Minibinder design against a DUF86 domain-containing protein

The target is a DUF86 domain-containing protein from Pseudonocardiales, possibly a single domain of it.

Target sequence: MCSDLYEHLDEAESLADKTQGWYREDVDTARKLIPDLVLVIRGLLLEHQVAPSGDCRICTSAWPCPVVTTIHGLIKDPDREFVALVNRAHNGG

Starting binder: SNKKKKEEAEEEEELIEETAEALEEKLQKLLDKVEENPTEENIKEFAKMIILAAAAIKMARPPPGGKGPPMDDIELLEDMLEALRQ

A model of the two together, with the target as the first chain:
């Protein structure tokens, strides 16, 4: 299960690196990948719900946690959420 | 069982589905643009969203060892962000 997730992410990165010369096969691969990524993101949102305390059930930090705010930001403002993601990774390291 | 608790859970589930549907719709629209006109610019727009989605997942589910994403992933995200700003 976990190794399957990282294989999907590796495939996503491979498509992203290939910014020239996409063929029909590349479009087909990307179209299959989208529902898989969305399914994982749906699962993350279900796991990272607010507890009665007001904290995230998984992170134990204040809700909305970094996972939820990053996912919501991908829709609204990807550039801002990317900066926030890098900052959280740097500080959490 | 508890009708009020069930209604609150259904509302949360609907919000989660609405968020997931919005993300999928955005990705599918960007891919449709690539399929219709496979320019480097259109491919880059789609690829950036895919990389950002993958990075968000890696942040939530880091590799074994319990730390955040590897520094190479962070560099890739920074390169993609810079390209988005063009």
């Amino acid at each position: 299960m976990c190794s399957d997730l990282y294989e999907h992410l590796d495939e996503a990165e491979s498509l992203a690196d290939k910014t020239q010369g996409w063929y029909r096969e590349d479009v087909d691969t990307a179209r299959k990948l989208i529902p898989d990524l969305v399914l994982v993101i749906r699962g993350l949102l279900l796991e990272h719900q607010v507890a009665p305390s007001g904290d995230c059930r998984i992170c134990t930090s204040a809700w909305p946690c970094p996972v939820v705010t990053t996912i919501h930001g991908l829709i609204k403002d990807p550039d801002r959420e990317f900066v926030a993601l890098v900052n959280r990774a740097h500080n959490g390291g | 069982s508890n009708k009020k608790k069930k209604e609150e859970a259904e509302e949360e589930e609907e919000l989660i589905e609405e968020t997931a549907e919005a993300l999928e719709e955005k990705l599918q629209k960007l891919l449709d643009k690539v399929e219709e006109n496979p320019t480097e610019e259109n491919i880059k727009e789609f690829a950036k969203m895919i990389i950002l989605a993958a990075a968000a997942i890696k942040m939530a589910r880091p590799p074994p060892g319990g730390k955040g994403p590897p520094m190479d992933d962070i560099e890739l995200l920074e390169d993609m962000l810079e390209a988005l700003r063009q």

All structures and binding outcomes here come from computation, not experiment.

The first candidate makes the swaps p.Glu35Asn and p.Leu84Arg in the starting binder, and computed binding goes down sharply. In the template, meaning the best design so far, binder Glu35 forms salt bridges with target Arg24 and Arg31, while binder Leu84 only grazes target Asp79. Losing the acid plausibly matters, but the candidate cannot be placed reliably, so its contacts are unknown.

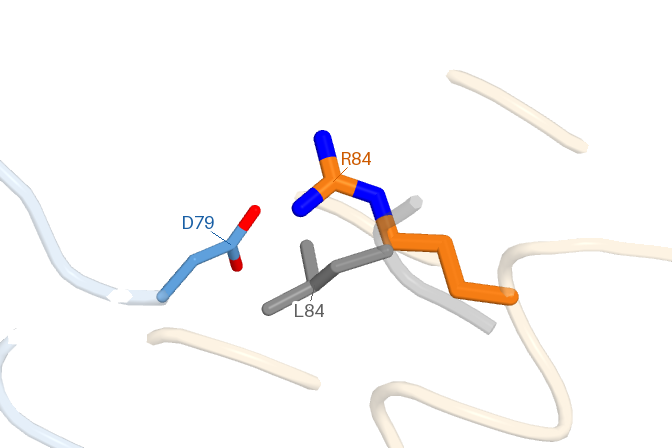
The swap p.Leu84Arg near target Asp79, overlaid on the template's pose, with the old side chain gray, the new one orange and the target blue. In every panel, a dashed line is a polar contact in that particular model; the text counts only contacts that most of the models share.

With p.Lys67Gly and p.Asp73Pro, predicted binding is improved, and this candidate becomes the template. Binder Asp73, in helix 3, sits near the like-charged target Glu13. After the swaps the binder shifts, and its Pro73 rests against target Val50 and Trp63, with binder Leu76 also reaching Trp63. Gly67 in the binder's loop just brushes target Thr69. Trading repulsion for nonpolar contact probably helps, though neither swap is tested alone.

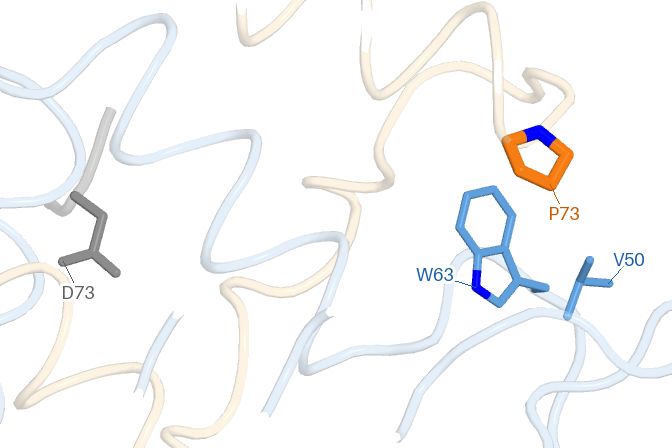
The swap p.Asp73Pro with target Val50 and Trp63, the earlier binder overlaid on the candidate's pose.

Next come p.Glu12Ile, p.Ala53Leu and p.Ala60Gln. Computed binding goes up greatly, and all three enter the template. In binder helix 2, Ala53 hardly reaches target Ile41, whereas leucine packs against target Ile41 and Leu74. Binder position 12 stays marginal, and position 60 has no stable contact either way. Better filling of a hydrophobic patch is the likeliest explanation, but the credit belongs to the set.

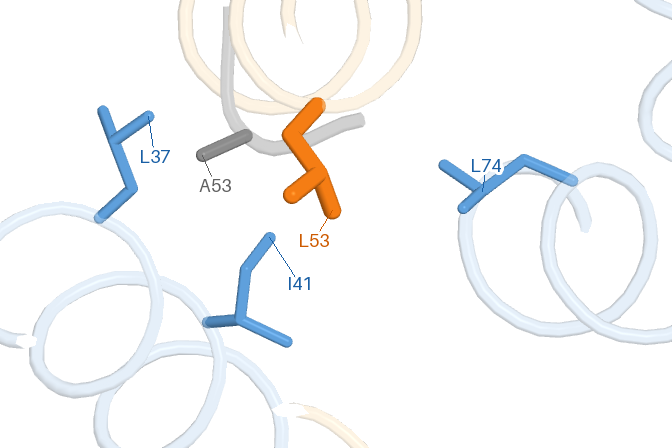
The swap p.Ala53Leu among target Leu37, Ile41 and Leu74.

Combining p.Ile50Tyr with p.Gly67Asn reduces predicted binding, so the template stays. Binder Ile50 lies against target Ala12 and Leu37, while the larger tyrosine meets target Leu15 and Ala30 instead. Binder Asn67 gains hydrogen bonds to target Ser61 and nearby backbone, but binder Lys58 loses its salt bridge to target Glu13. The ring may unseat helix 2.

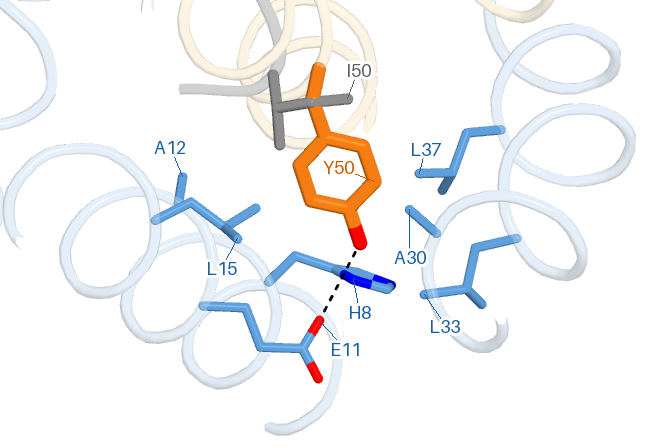
The swap p.Ile50Tyr with target residues including Ala12, Leu15, Ala30 and Leu37.

For p.Leu23Gln, p.Ala55Val and p.Arg61Leu, computed binding goes far down. Leu23, in binder helix 1, covers target Val38 and Ile41, and glutamine leaves them for target Ile75. Binder position 55 largely loses target Leu85, and the pose shifts, with binder Leu61 finding target Leu5 and Tyr6. A polar amide probably suits the nonpolar surface at position 23 poorly, though the other swaps may contribute.

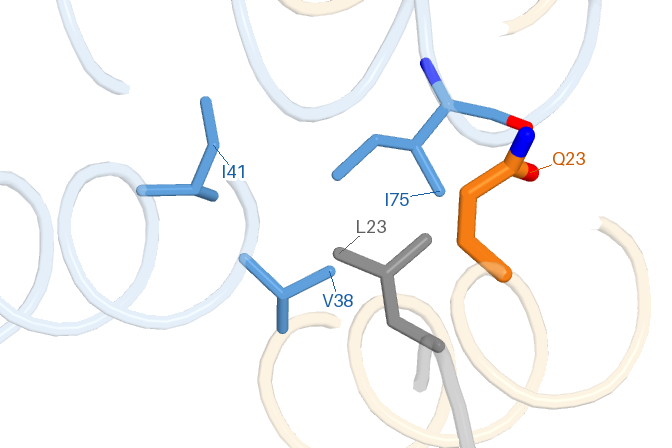
The swap p.Leu23Gln beside target Val38, Ile41 and Ile75.

A candidate carrying p.Gln28Met and p.Ala47Ser leaves predicted binding about unchanged and is not adopted. Binder position 28 trades a hydrogen bond to target Arg31 for packing against that residue and target Pro35, apparently an even exchange. Binder position 47 touches target Ala16 with either small side chain.

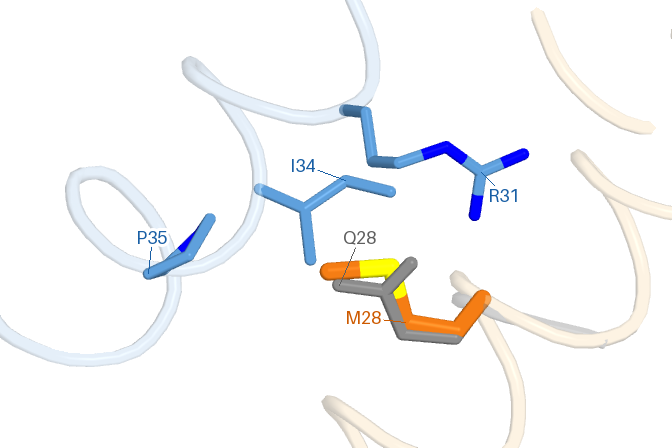
The swap p.Gln28Met with target Arg31, Ile34 and Pro35.

Together, p.Val34Ile, p.Lys48His and p.Ile50Thr send computed binding down. Binder position 34 still meets target Trp22. Binder Lys48's salt bridge to target Asp79 becomes a hydrogen bond from histidine, and binder Thr50 keeps target Leu37 but loses Ala12. Either the lost charge pair or the smaller, more polar residue at 50 could be responsible.

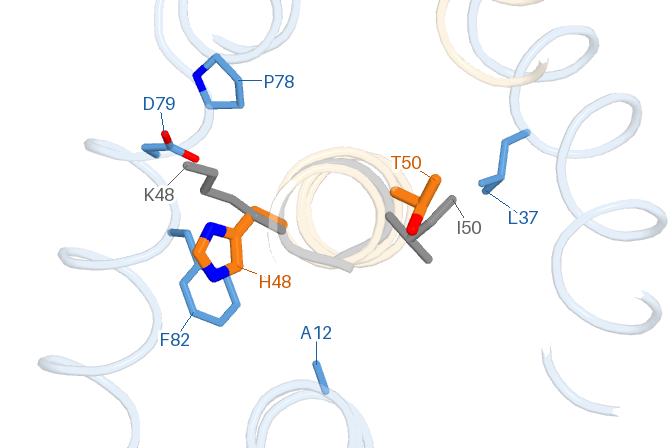
The swaps p.Lys48His and p.Ile50Thr with target Ala12, Leu37, Asp79 and Phe82.

When p.Glu17Asp accompanies p.Gln28Met, predicted binding holds about level, and the template is retained. The binder's shorter Asp17 preserves the salt bridge to target Arg42, and its Met28 repeats the earlier trade. Side-chain length at 17 seems to matter little.

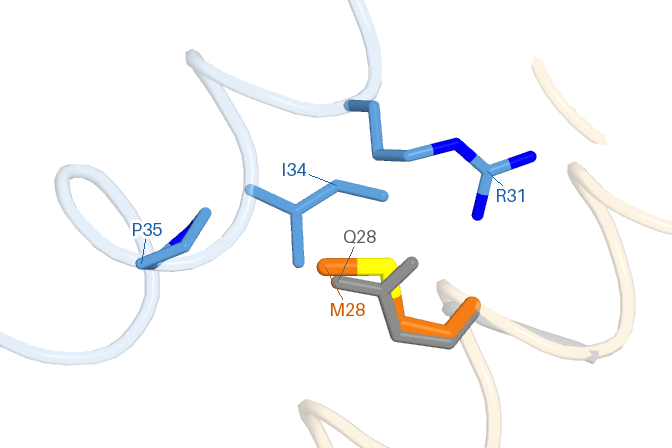
The swap p.Gln28Met next to target Arg31, Ile34 and Pro35.

The pair p.Leu52Asn and p.Gly66Asn reduces predicted binding. Binder Leu52 nestles among target Leu74, Pro78, Glu81 and Phe82. Asparagine still packs against Leu74 and Phe82 and hydrogen-bonds to the Pro78 backbone, but this may not repay the cost of burying an amide. Binder loop position 66 only skims target Pro66 in either form.

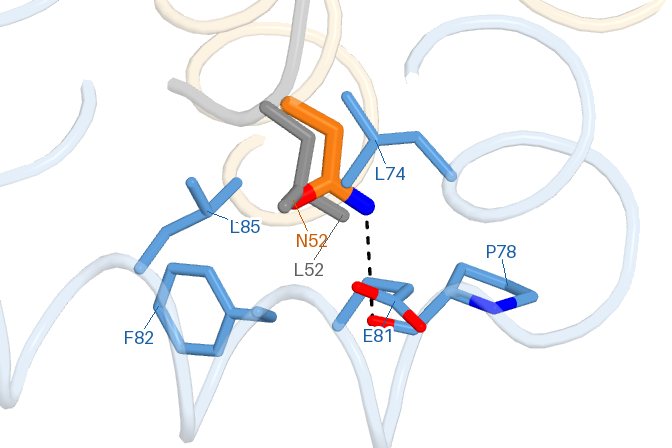
The swap p.Leu52Asn among target Leu74, Pro78, Glu81 and Phe82.

With p.Arg61Gln and p.Leu76Phe, computed binding scarcely moves, and neither swap is kept. Binder position 61 has no lasting contact before or after. Binder Phe76 meets target Trp63, Pro64, Val68 and His72 just as leucine does, suggesting room for a ring but no benefit from it.

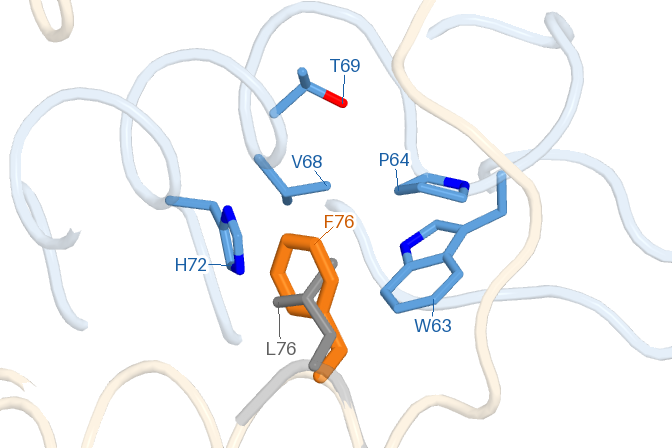
The swap p.Leu76Phe with target Trp63, Pro64, Val68 and His72.

Another candidate brings p.Leu53Ile, p.Ala56Pro and p.Arg61Leu, and predicted binding is reduced. Binder Pro56 packs more closely than alanine against target Thr70, Ile71 and Leu74. However, binder position 53 loses target Leu74, binder Ile57 loses target Leu37 and Ile41, and binder Leu61 finds no stable partner. Proline lacks the backbone hydrogen-bond donor a helix uses, so it may distort this end of helix 2.

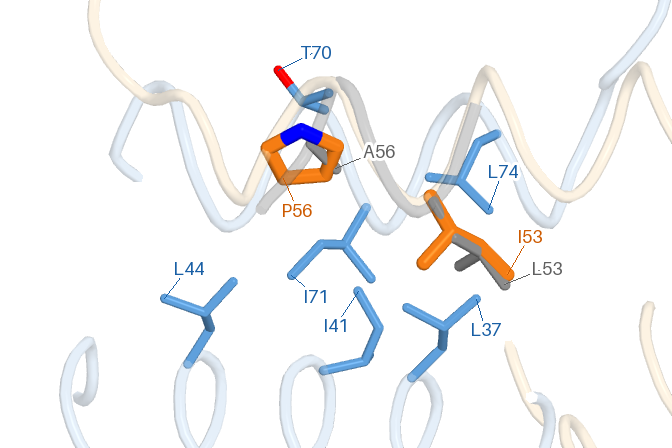
The swaps p.Ala56Pro and p.Leu53Ile with target Ile41, Thr70, Ile71 and Leu74.

Grouping p.Leu53Ile with p.Pro73Thr and p.Leu76Phe leaves predicted binding essentially unchanged, and the template stands. Here binder Ile53 reaches target Leu37 as well as Ile41 and Leu74. Binder Thr73 keeps target Trp63 but not Val50, and binder Phe76 keeps leucine's partners. Isoleucine at 53 thus looks tolerable, which hints that its companions matter in the preceding candidate.

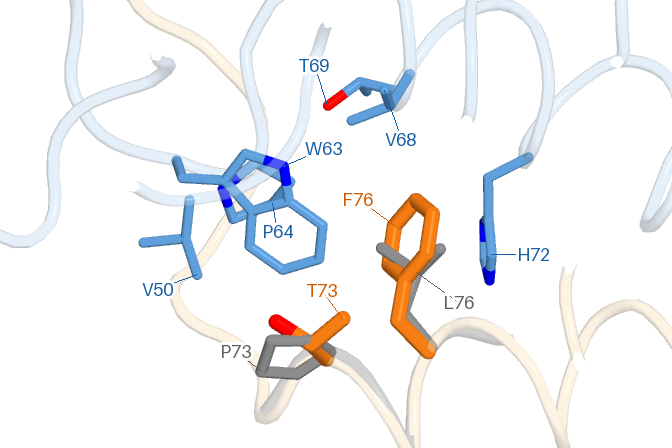
The swaps p.Leu76Phe and p.Pro73Thr with target Val50, Trp63, Pro64 and His72.

After p.Glu17Asp, p.Glu24Arg and p.Leu30Met, computed binding is much the same, and nothing carries forward. Binder Asp17 again pairs with target Arg42. Binder position 24 keeps target Val38 while losing Pro35, and position 30 makes no consistent contact. The charge reversal at 24 may be tolerated because the glutamate has no salt bridge to the target to lose.

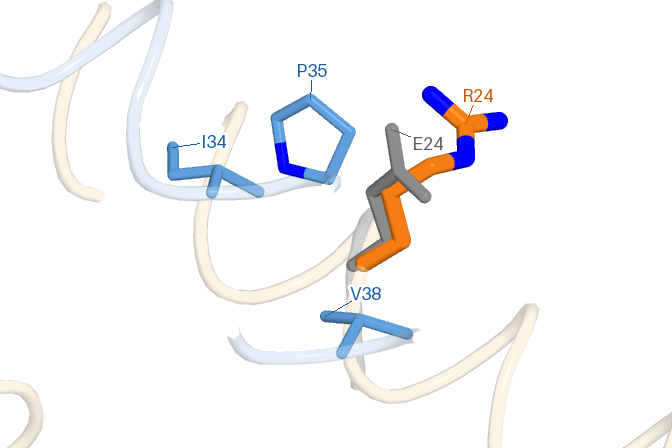
The swap p.Glu24Arg near target Ile34, Pro35 and Val38.

The swaps p.Leu27Gly and p.Ile43Glu take computed binding down. Glycine gives up most of binder Leu27's contact with target Ile34, and generally weakens helices. Binder Glu43 stays on target Trp22, adding a hydrogen bond to its backbone and contact with target Gly21. Farther off, binder Leu52 loses target Glu81 and Phe82, so the cost may extend beyond the swapped sites.

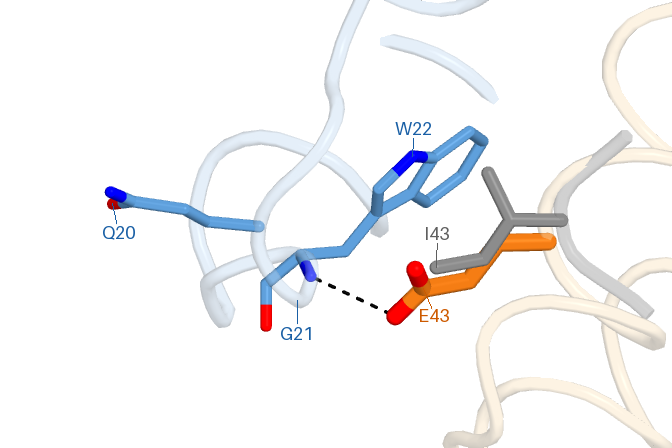
The swap p.Ile43Glu beside target Gln20, Gly21 and Trp22.

For p.Glu13Leu, p.Leu23Phe and p.Ile43Val, predicted binding is reduced. Binder position 13 remains peripheral, and binder Val43 keeps target Trp22 and adds Thr19. Binder Phe23 extends beyond leucine's partners to target Leu74 and Ile75, while in helix 3 binder Met80 loses target Leu45 and binder Ala83 loses target Lys76. The ring may crowd that helix.

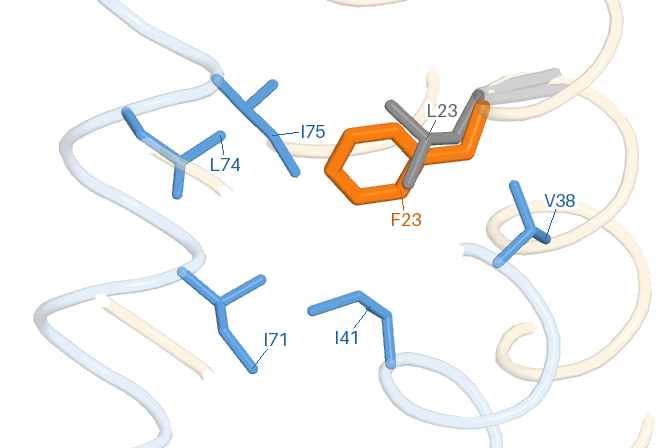
The swap p.Leu23Phe with target Val38, Ile41, Leu74 and Ile75.

With p.Glu17Met and p.Leu52Glu, computed binding goes down. Binder Met17 lies against target Arg42 and Leu46 but cannot form glutamate's salt bridge. Binder Glu52 retains leucine's neighbours and hydrogen-bonds to the backbone of target Phe82, yet it puts a negative charge in a largely nonpolar site beside target Glu81. Either change could explain the decline.

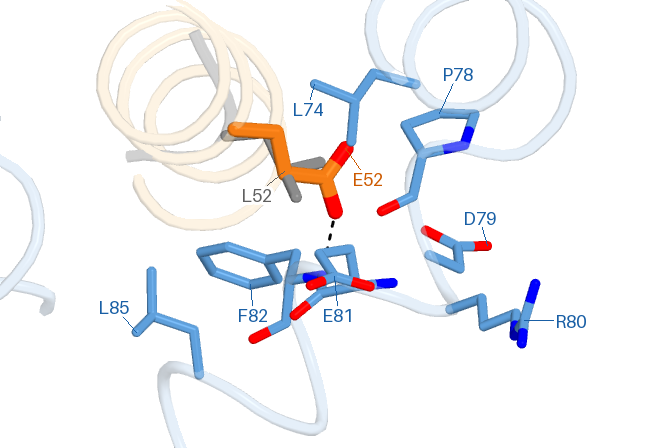
The swap p.Leu52Glu among target Leu74, Pro78, Glu81 and Phe82.

A candidate with p.Ile12His, p.Leu23Gln and p.Leu31Asp has severely reduced predicted binding, and no trustworthy placement on the target. In the template, binder Ile12 is peripheral, but binder Leu23 covers target Val38 and Ile41, and binder Leu31 sits against target Val27, Ala30, Arg31 and Ile34. Making both leucines polar probably spoils helix 1's hydrophobic face.

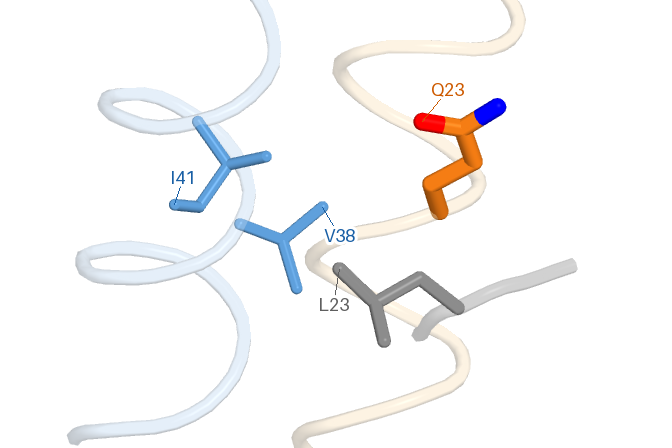
The swap p.Leu23Gln near target Val38 and Ile41, overlaid on the template's pose.

The best design overall is the third candidate, whose predicted binding is far better than the starting binder's and whose modelled interface is confident. It carries p.Glu12Ile, p.Ala53Leu, p.Ala60Gln, p.Lys67Gly and p.Asp73Pro.

Final binder: SNKKKKEEAEEIEELIEETAEALEEKLQKLLDKVEENPTEENIKEFAKMIILLAAAIKMQRPPPGGGGPPMDPIELLEDMLEALRQ

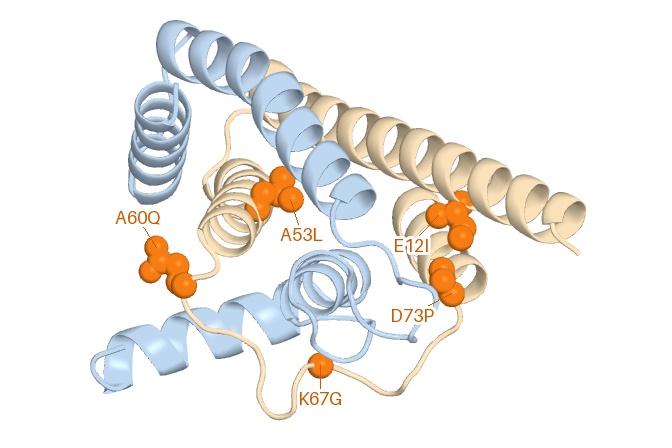
The final complex, with the target pale blue, the binder pale orange and side chains that differ from the start as orange spheres.

The predictions favor a broad hydrophobic face across all three binder helices, although each preference is inferred from swaps made in groups. In helix 1, binder Leu23, Leu27 and Leu31 cover the target helix bearing Ile34, Val38 and Ile41. In helix 2, binder Ile50, Leu52, Leu53 and Ile57 supply sizeable aliphatic side chains for target Leu37, Ile41, Leu74 and Phe82. In helix 3, an uncharged residue at 73 and leucine or phenylalanine at 76 suit the area around target Trp63, while binder Met80 meets target Leu45 and Ile75.

Around this face, the predictions favor complementary charges: acids at binder 17 and 35 for target Arg42, Arg24 and Arg31, and lysines at binder 48 and 58 for target Asp79 and Glu13. They argue against polar residues at binder 23, 31, 50 and 52, aromatic rings at 23 and 50, glycine at 27 and proline at 56, even where such swaps add new contacts.